The target is a gammaproteobacterial protein described as a DSP-PTPase phosphatase fused to an NAD+ kinase domain, and the sequence here may cover just one domain of it.

Target sequence: MQTNIKNYLAVTTTIASSGQPAVNEFEQIAEQGYQVIINLAMPDSSSAIADEGHIVTSLGMTYVHIPVPFDAPKQSHLIQFFNVMAGLSDRKIWVHCALNYRASAFLYLYLRVIEQLPEHEAKQAMLPSWQPNETWSAFITQSEAMLLEAVK

The starting design, a 74-residue minibinder: MYNWGKLSPKQSANYIAASVLAQRLDEGKISEDIYNKMFAEIKKLVDEEGLTPEQAAAKAEELVEEYLESDSFQ

The predicted pose of the binder on its target:
Amino acid sequence: MQTNIKNYLAVTTTIASSGQPAVNEFEQIAEQGYQVIINLAMPDSSSAIADEGHIVTSLGMTYVHIPVPFDAPKQSHLIQFFNVMAGLSDRKIWVHCALNYRASAFLYLYLRVIEQLPEHEAKQAMLPSWQPNETWSAFITQSEAMLLEAVK
Amino acid sequence: MYNWGKLSPKQSANYIAASVLAQRLDEGKISEDIYNKMFAEIKKLVDEEGLTPEQAAAKAEELVEEYLESDSFQ
Repeated sequence: MQTNIKNYLAVTTTIASSGQPAVNEFEQIAEQGYQVIINLAMPDSSSAIADEGHIVTSLGMTYVHIPVPFDAPKQSHLIQFFNVMAGLSDRKIWVHCALNYRASAFLYLYLRVIEQLPEHEAKQAMLPSWQPNETWSAFITQSEAMLLEAVK
Repeated sequence: MYNWGKLSPKQSANYIAASVLAQRLDEGKISEDIYNKMFAEIKKLVDEEGLTPEQAAAKAEELVEEYLESDSFQ
């Protein structure tokens, strides 16, 4: 899929990620056969679209909003995301936040823990232009230590 | 619903136990050190006694409840 949607990645054949799509870009996502939108951005972020859920569902897609504070990601956010992803794994899923930082990290961890991909394959979910800060580096390390141990 | 196609029954049991404990960690009810101790105990039970995912989740809740009861006397 070629697109100008902010920080787009084709993560797998059925999973894509991006930063915040514009209102008119949700129509493009639906036309590409995506069935689910998962939004990890805070509703009060500067790029947030207040009626995004209405827009998405009006296009016939399922909308899931798991707000993740960029400064304070939690294991509970990640586990909710895993549960949604696993429950909808037979669908084409588009995951976004504001810049594809939260989405990148969450999809990387999903591929590592739930899909059990080796690190080098799962890293294809990470936006190449993003160098995680200390908070996100620690969160990813903690999540791998806690949740990868559970599935070993 | 604890059947996640990609995970074996043992993996599912360990994962759901980790999920219960991680929620309590986020709630501030247990520390990361206590999380690690409780998870190691449950993993040992899963490995040695073959706990189902439902049993592993129940064990995780039991350990947290027991911990909070003893800690609440502080």

The site on the target is mostly helical. It combines hydrophobic residues, including I79, F82, I114, M146, A150 and V151, with polar ones such as K74, Q75, N83, E115 and Q142. The binder meets it with an N-terminal loop and two helices.

Each candidate below is compared with the parent sequence, meaning the best design up to that point. All structures and binding effects are model predictions, so experiments might show something different.

## Candidate 1: N14E and Y35M

What happens when the binder takes N14E in helix 1 and Y35M in helix 2?

Prediction: A large loss of binding. In the parent sequence, N14 rests against the target's A150 and Y35 against its M146. The mutant cannot be placed reliably on the target, so there are no new contacts to show which mutation is responsible.

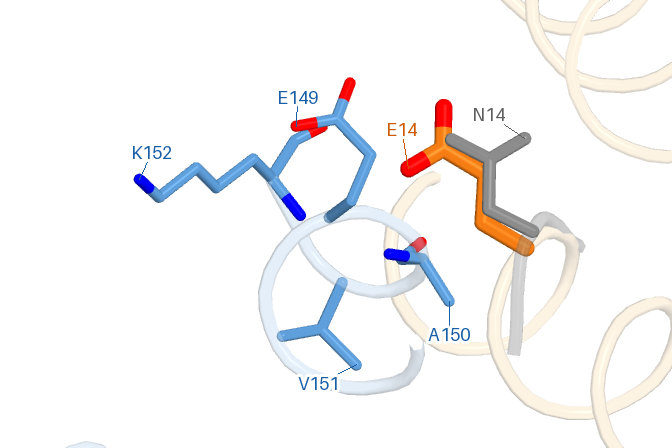
N14E beside target A150 and V151, with the old side chain gray, the new one orange and target residues blue. The close-ups each come from a single predicted structure, whose polar contacts are dashed; some don't hold up in repeat predictions, and the text doesn't count them.

## Candidate 2: S19Y and F39Y

How do two new tyrosines fare, S19Y in helix 1 and F39Y in helix 2?

Prediction: The modelled interface deteriorates severely. S19 normally sits against target I79 and F39 against target A150, but this candidate has no dependable bound structure. Both side chains grow, S19Y especially, so crowding is a plausible cause.

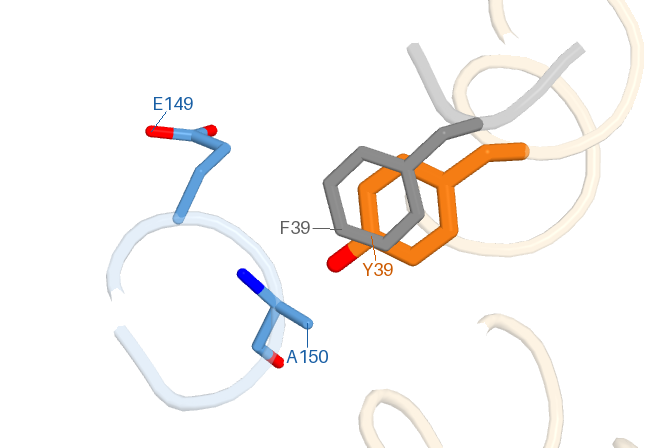
F39Y next to target residues E149 and A150.

## Candidate 3: D26L

What does D26L do, replacing an acid in helix 1 with a hydrophobic side chain?

Prediction: Modelled affinity is essentially unchanged. D26 touches target K74 and Q75 and hydrogen-bonds to S76 and the nearby backbone. Leucine instead lies against target F139 and Q142, apparently an even trade of polar contacts for packing. The mutation is not kept here.

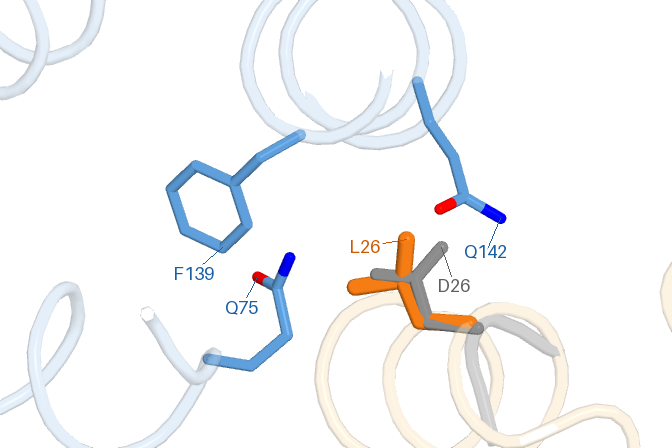
D26L near target Q75, F139 and Q142, with the old binder overlaid on the new pose.

## Candidate 4: D26H

And what about histidine at the same position, D26H?

Prediction: Predicted affinity decreases. Histidine gives up the aspartate's hydrogen bonds and only grazes target Q142, while binder Q11 loses its hydrogen bond to target Q116. It seems to offer too little packing in return.

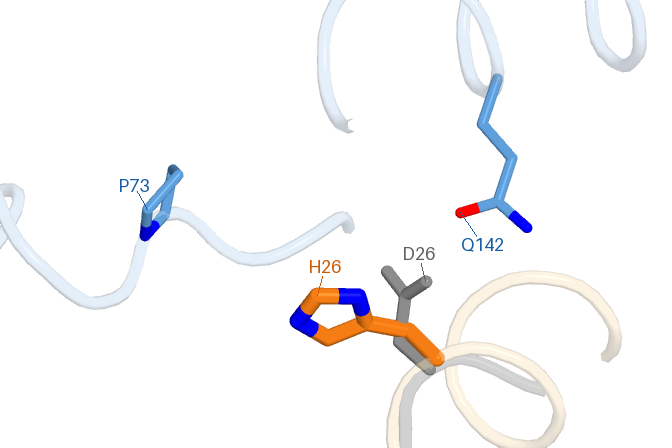
D26H with target P73 and Q142, the old binder superimposed on the new pose.

## Candidate 5: W4F

How does the N-terminal loop respond to a smaller aromatic ring, W4F?

Prediction: The modelled interface improves. Phenylalanine keeps the tryptophan's contacts with target N83, A86 and I114, and binder L7 now reaches target Q116. The smaller ring may let the loop settle more comfortably. W4F joins the parent sequence.

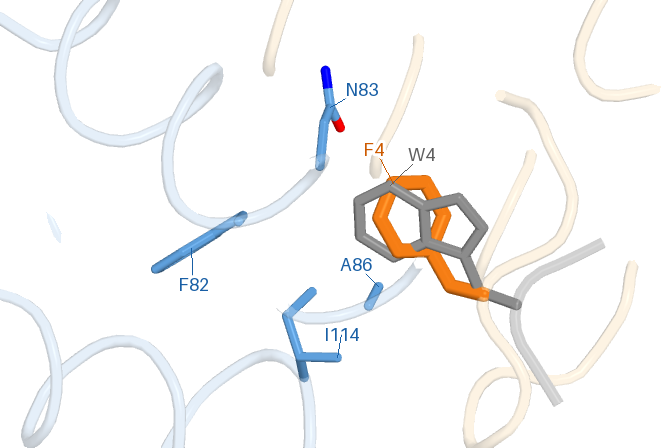
W4F among target residues F82, N83, A86 and I114.

## Candidate 6: D26L alongside F4

What does D26L do with F4 in place?

Prediction: It is expected to boost binding greatly. Position 26 again leaves target K74, Q75 and S76, and the leucine only brushes P73, F139 and Q142. The loop changes too: binder Y2 meets target I79, N3 makes a backbone hydrogen bond to target N83, and F4 trades target A86 for F82.

Since this mutation is neutral alongside W4, the benefit probably comes from how the whole binder sits more than from leucine's own contacts. The parent sequence now carries W4F and D26L.

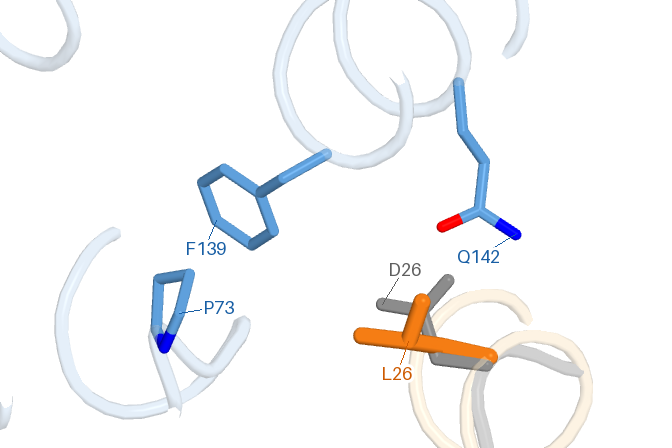
D26L near target P73, F139 and Q142, with the old binder overlaid on the new pose.

## Candidate 7: S19T and A22L

What follows when S19T and A22L enlarge two small residues in helix 1?

Prediction: The pair is expected to diminish binding. T19 retains the contact with target I79 and adds L147, while L22 extends from target Q75 to Q142, S143, M146 and L147. However, the binder's loop loses its Y2 contact and N3 hydrogen bond. The extra helix packing may come at the loop's expense.

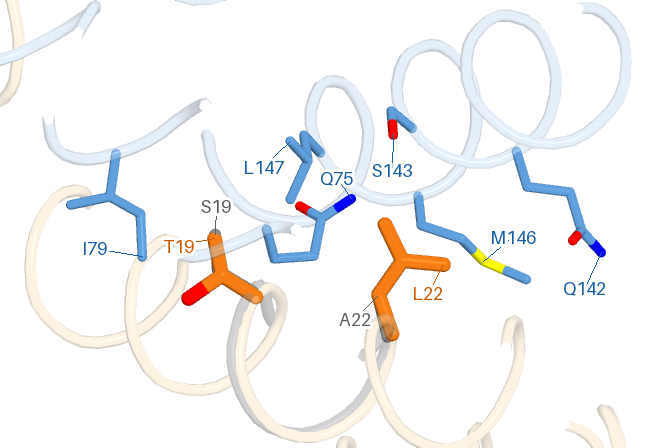
S19T and A22L facing target Q75, I79, Q142, S143, M146 and L147.

## Candidate 8: A22K

How does a positive charge fare in helix 1, through A22K?

Prediction: Predicted affinity decreases sharply. Alanine touches target Q75, whereas lysine lies against target M146. Binder Q23 also loses its packing with Q75, and L7 leaves target I114 and V151. A long, charged side chain is probably costly beside such a hydrophobic surface.

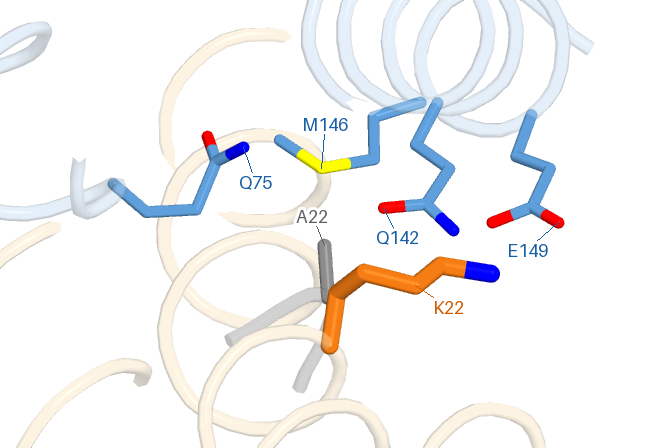
A22K with target Q75, Q142, M146 and E149.

## Candidate 9: N3D and Q23A

What is the effect of N3D in the loop together with Q23A in helix 1?

Prediction: A large loss in computed affinity. D3 lacks the backbone hydrogen bond that N3 makes to target N83. In the parent sequence, Q23 lies against target K74 and Q75 and hydrogen-bonds to the Q75 backbone, but alanine keeps only the Q75 packing. Either missing polar anchor could account for the result.

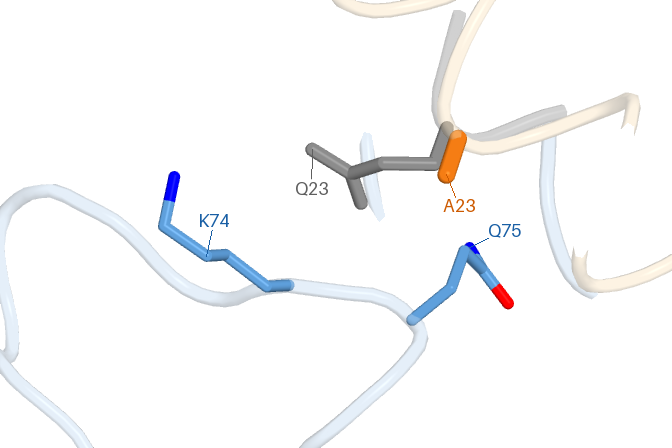
Q23A beside target K74 and Q75.

## Candidate 10: K37E

Does reversing a charge on helix 2 with K37E matter?

Prediction: Modelled binding holds steady. Neither lysine nor glutamate makes a lasting contact with the target, which likely explains the indifference. The parent sequence keeps K37.

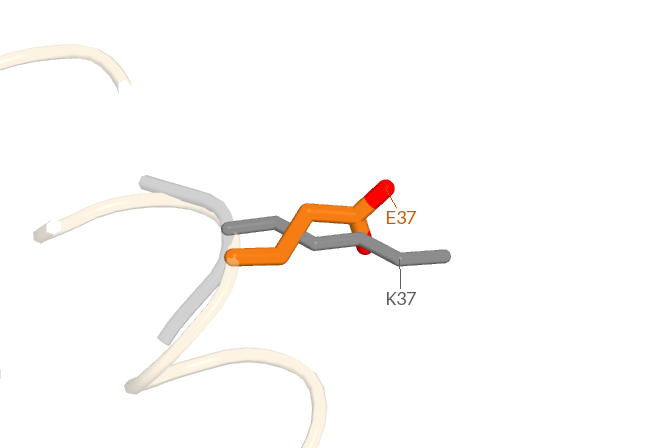
K37E, with no target residue close enough to draw.

## Candidate 11: K6D and L26E

What comes of adding two acids, K6D in the loop and L26E in helix 1?

Prediction: They are expected to destabilize the complex. K6 forms a salt bridge with target E115, and aspartate puts a like charge there instead. E26 returns to target K74, Q75 and S76, much like the original D26, and the loop contacts gained in candidate 6 disappear. Repulsion and the altered seating may both contribute.

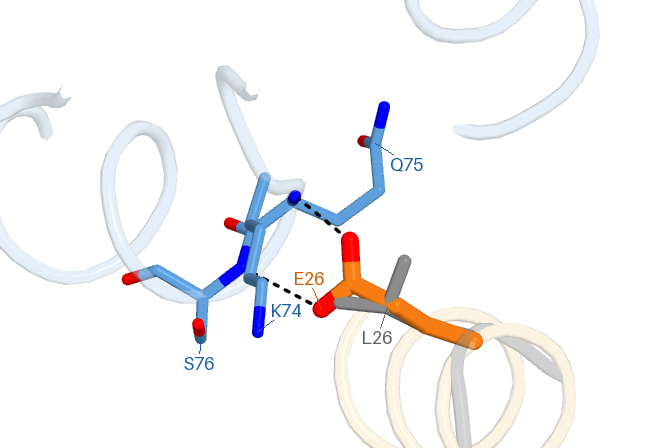
L26E near target K74, Q75 and S76, the old binder superimposed on the new pose.

## Candidate 12: S19G and Q23A

What if S19G and Q23A trim two side chains in helix 1?

Prediction: The modelled interface deteriorates drastically. The mutations remove the serine that meets target I79 and the glutamine that meets target K74 and Q75, and no trustworthy binding arrangement emerges. Glycine also tends to loosen helices, which may add to the damage.

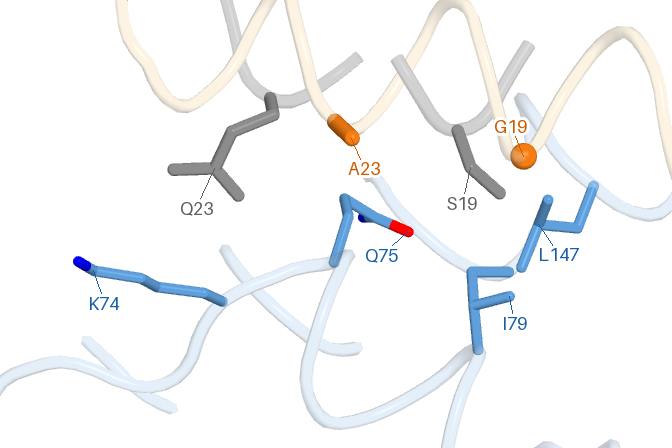
S19G and Q23A with target K74, Q75, I79 and L147.

## Candidate 13: I16M and Y35M

How does the binder fare with a new methionine in each helix, I16M and Y35M?

Prediction: Computed affinity decreases steeply. Position 16 still touches target I79 and position 35 still touches target M146. Binder A18 and F39 pick up M146 as L25 loses it, so the contacts do little to explain a loss this large.

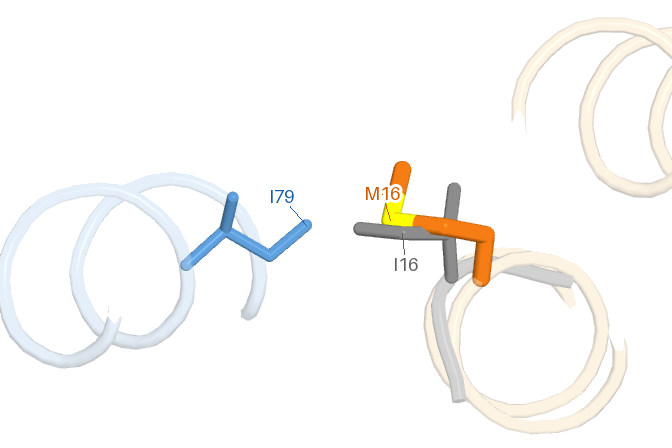
I16M against target I79.

## Candidate 14: F4V and Q23Y

What happens with a smaller loop residue, F4V, and a larger helix residue, Q23Y?

Prediction: The combination is expected to destabilize the complex severely. In the parent sequence, F4 nestles against target F82, N83 and I114, and Q23 hydrogen-bonds to target Q75. Valine may be too short or tyrosine too bulky, but the mutant's placement is too uncertain to tell.

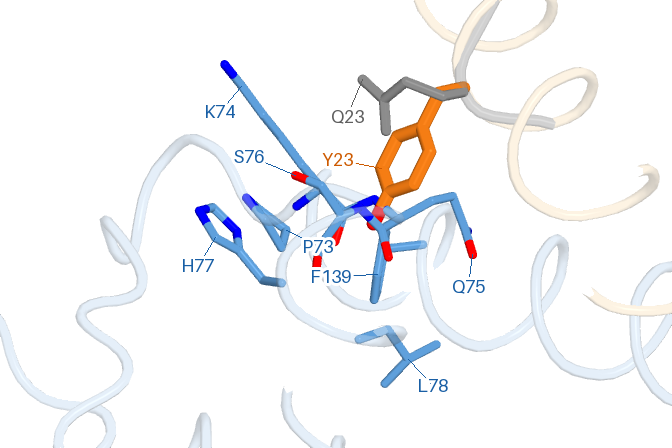
Q23Y near target K74, Q75, S76 and F139, with the variant overlaid on the earlier design's pose.

## Candidate 15: F4M and A22N

What about F4M in the loop, paired with A22N in helix 1?

Prediction: There is no appreciable change in modelled affinity. Unlike F4, M4 has no persistent hold on the target. N22, however, adds a hydrogen bond to target Q75 and reaches target M146, so the two effects may cancel. Neither mutation is carried forward.

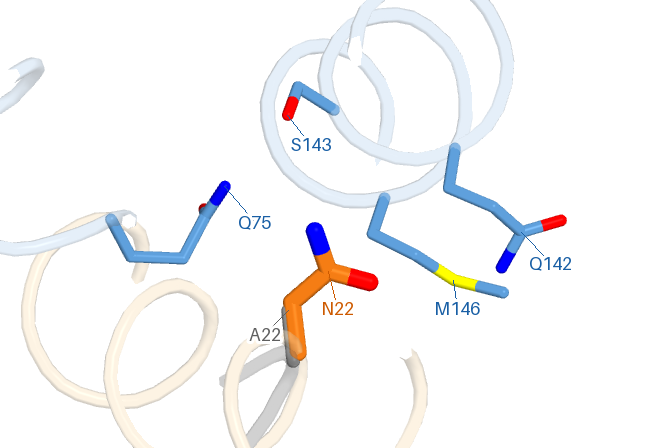
A22N among target Q75, Q142, S143 and M146.

## Candidate 16: G5V

What does giving the loop's glycine a side chain do, as in G5V?

Prediction: A loss of modelled affinity. G5 only skims target A86, and valine adds just a glancing contact with G87. Meanwhile Y2 leaves target I79, F4 leaves target I114, and N3 loses its hydrogen bond. The loop may rely on glycine's small size or backbone freedom.

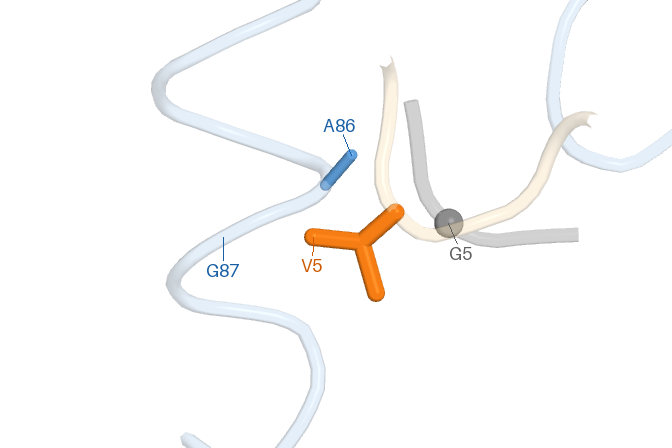
G5V next to target A86 and G87.

## Candidate 17: G5W

How does an aromatic side chain compare at that position, in G5W?

Prediction: It is expected to diminish binding greatly. Tryptophan goes beyond glycine's light touch to lie against target N83 and A86, but binder N3 loses its hydrogen bond to N83 and F4 its packing there. As with valine, added bulk appears to unsettle the neighbours.

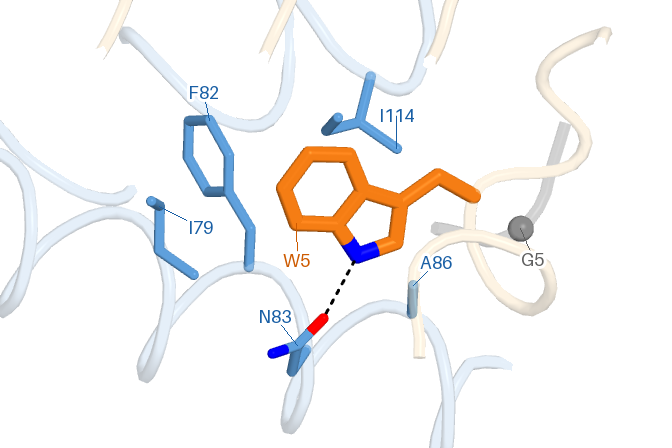
G5W with target I79, F82, N83, A86 and I114.

## Candidate 18: Y15L and A22L

What results from two leucines in helix 1, Y15L and A22L?

Prediction: Predicted affinity increases. L15 keeps the tyrosine's contacts with target I79 and L147 and adds V151. Where A22 touches only target Q75, L22 also spans Q142, S143, M146 and L147. The loop retains its Y2 and N3 contacts, and F4 gains target I79.

L22 makes the same contacts in candidate 7, so its surroundings seem to matter. A smaller residue at 15 may help the helix accommodate it, though neither mutation is tested alone. Both are kept.

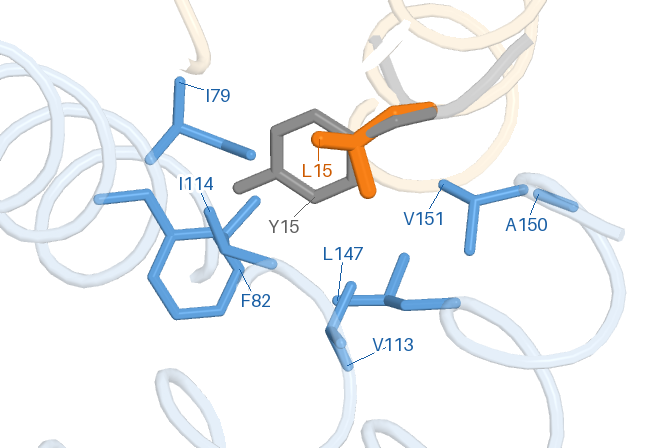
Y15L among target I79, F82, L147, A150 and V151.

## The resulting design

Candidate 18 is the best design overall. It carries W4F, Y15L, A22L and D26L, with a confidently modelled interface and a large predicted gain over the start.

Final sequence: MYNFGKLSPKQSANLIAASVLLQRLLEGKISEDIYNKMFAEIKKLVDEEGLTPEQAAAKAEELVEEYLESDSFQ

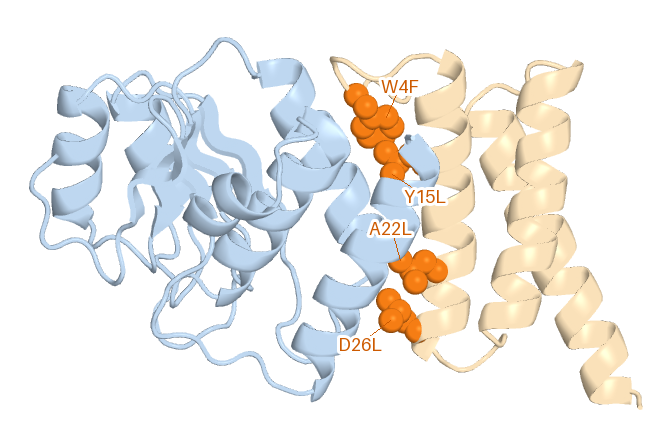
The whole final complex, with the target pale blue, the binder pale orange and side chains that differ from the start as orange spheres.

## What this target wants from a binder

The predictions favor a helix 1 that covers the target's I79, M146, L147 and V151 with aliphatic side chains: leucines at 15 and 22 together, supported by I16 and a small serine at 19. On helix 2, they favor retaining Y35 against target M146 and F39 against A150, although the evidence there comes only from paired mutations.

In the loop, the preferred pattern is phenylalanine at 4 against target F82 and I114, followed by glycine at 5. Leucine at 26 in helix 1 brings a predicted gain once F4 is present. Polar anchors also appear worth keeping, again judging from paired mutations: N3 at target N83, a positive K6 at target E115, and Q23 at the backbone of target Q75.

The predictions argue against bulk at 5, lysine at 22 and histidine at 26, and less directly against an acid at 6, methionine at 35 or replacing S19 or Q23. Above all, they favor added packing that leaves the loop's hold on target I79, F82 and N83 intact.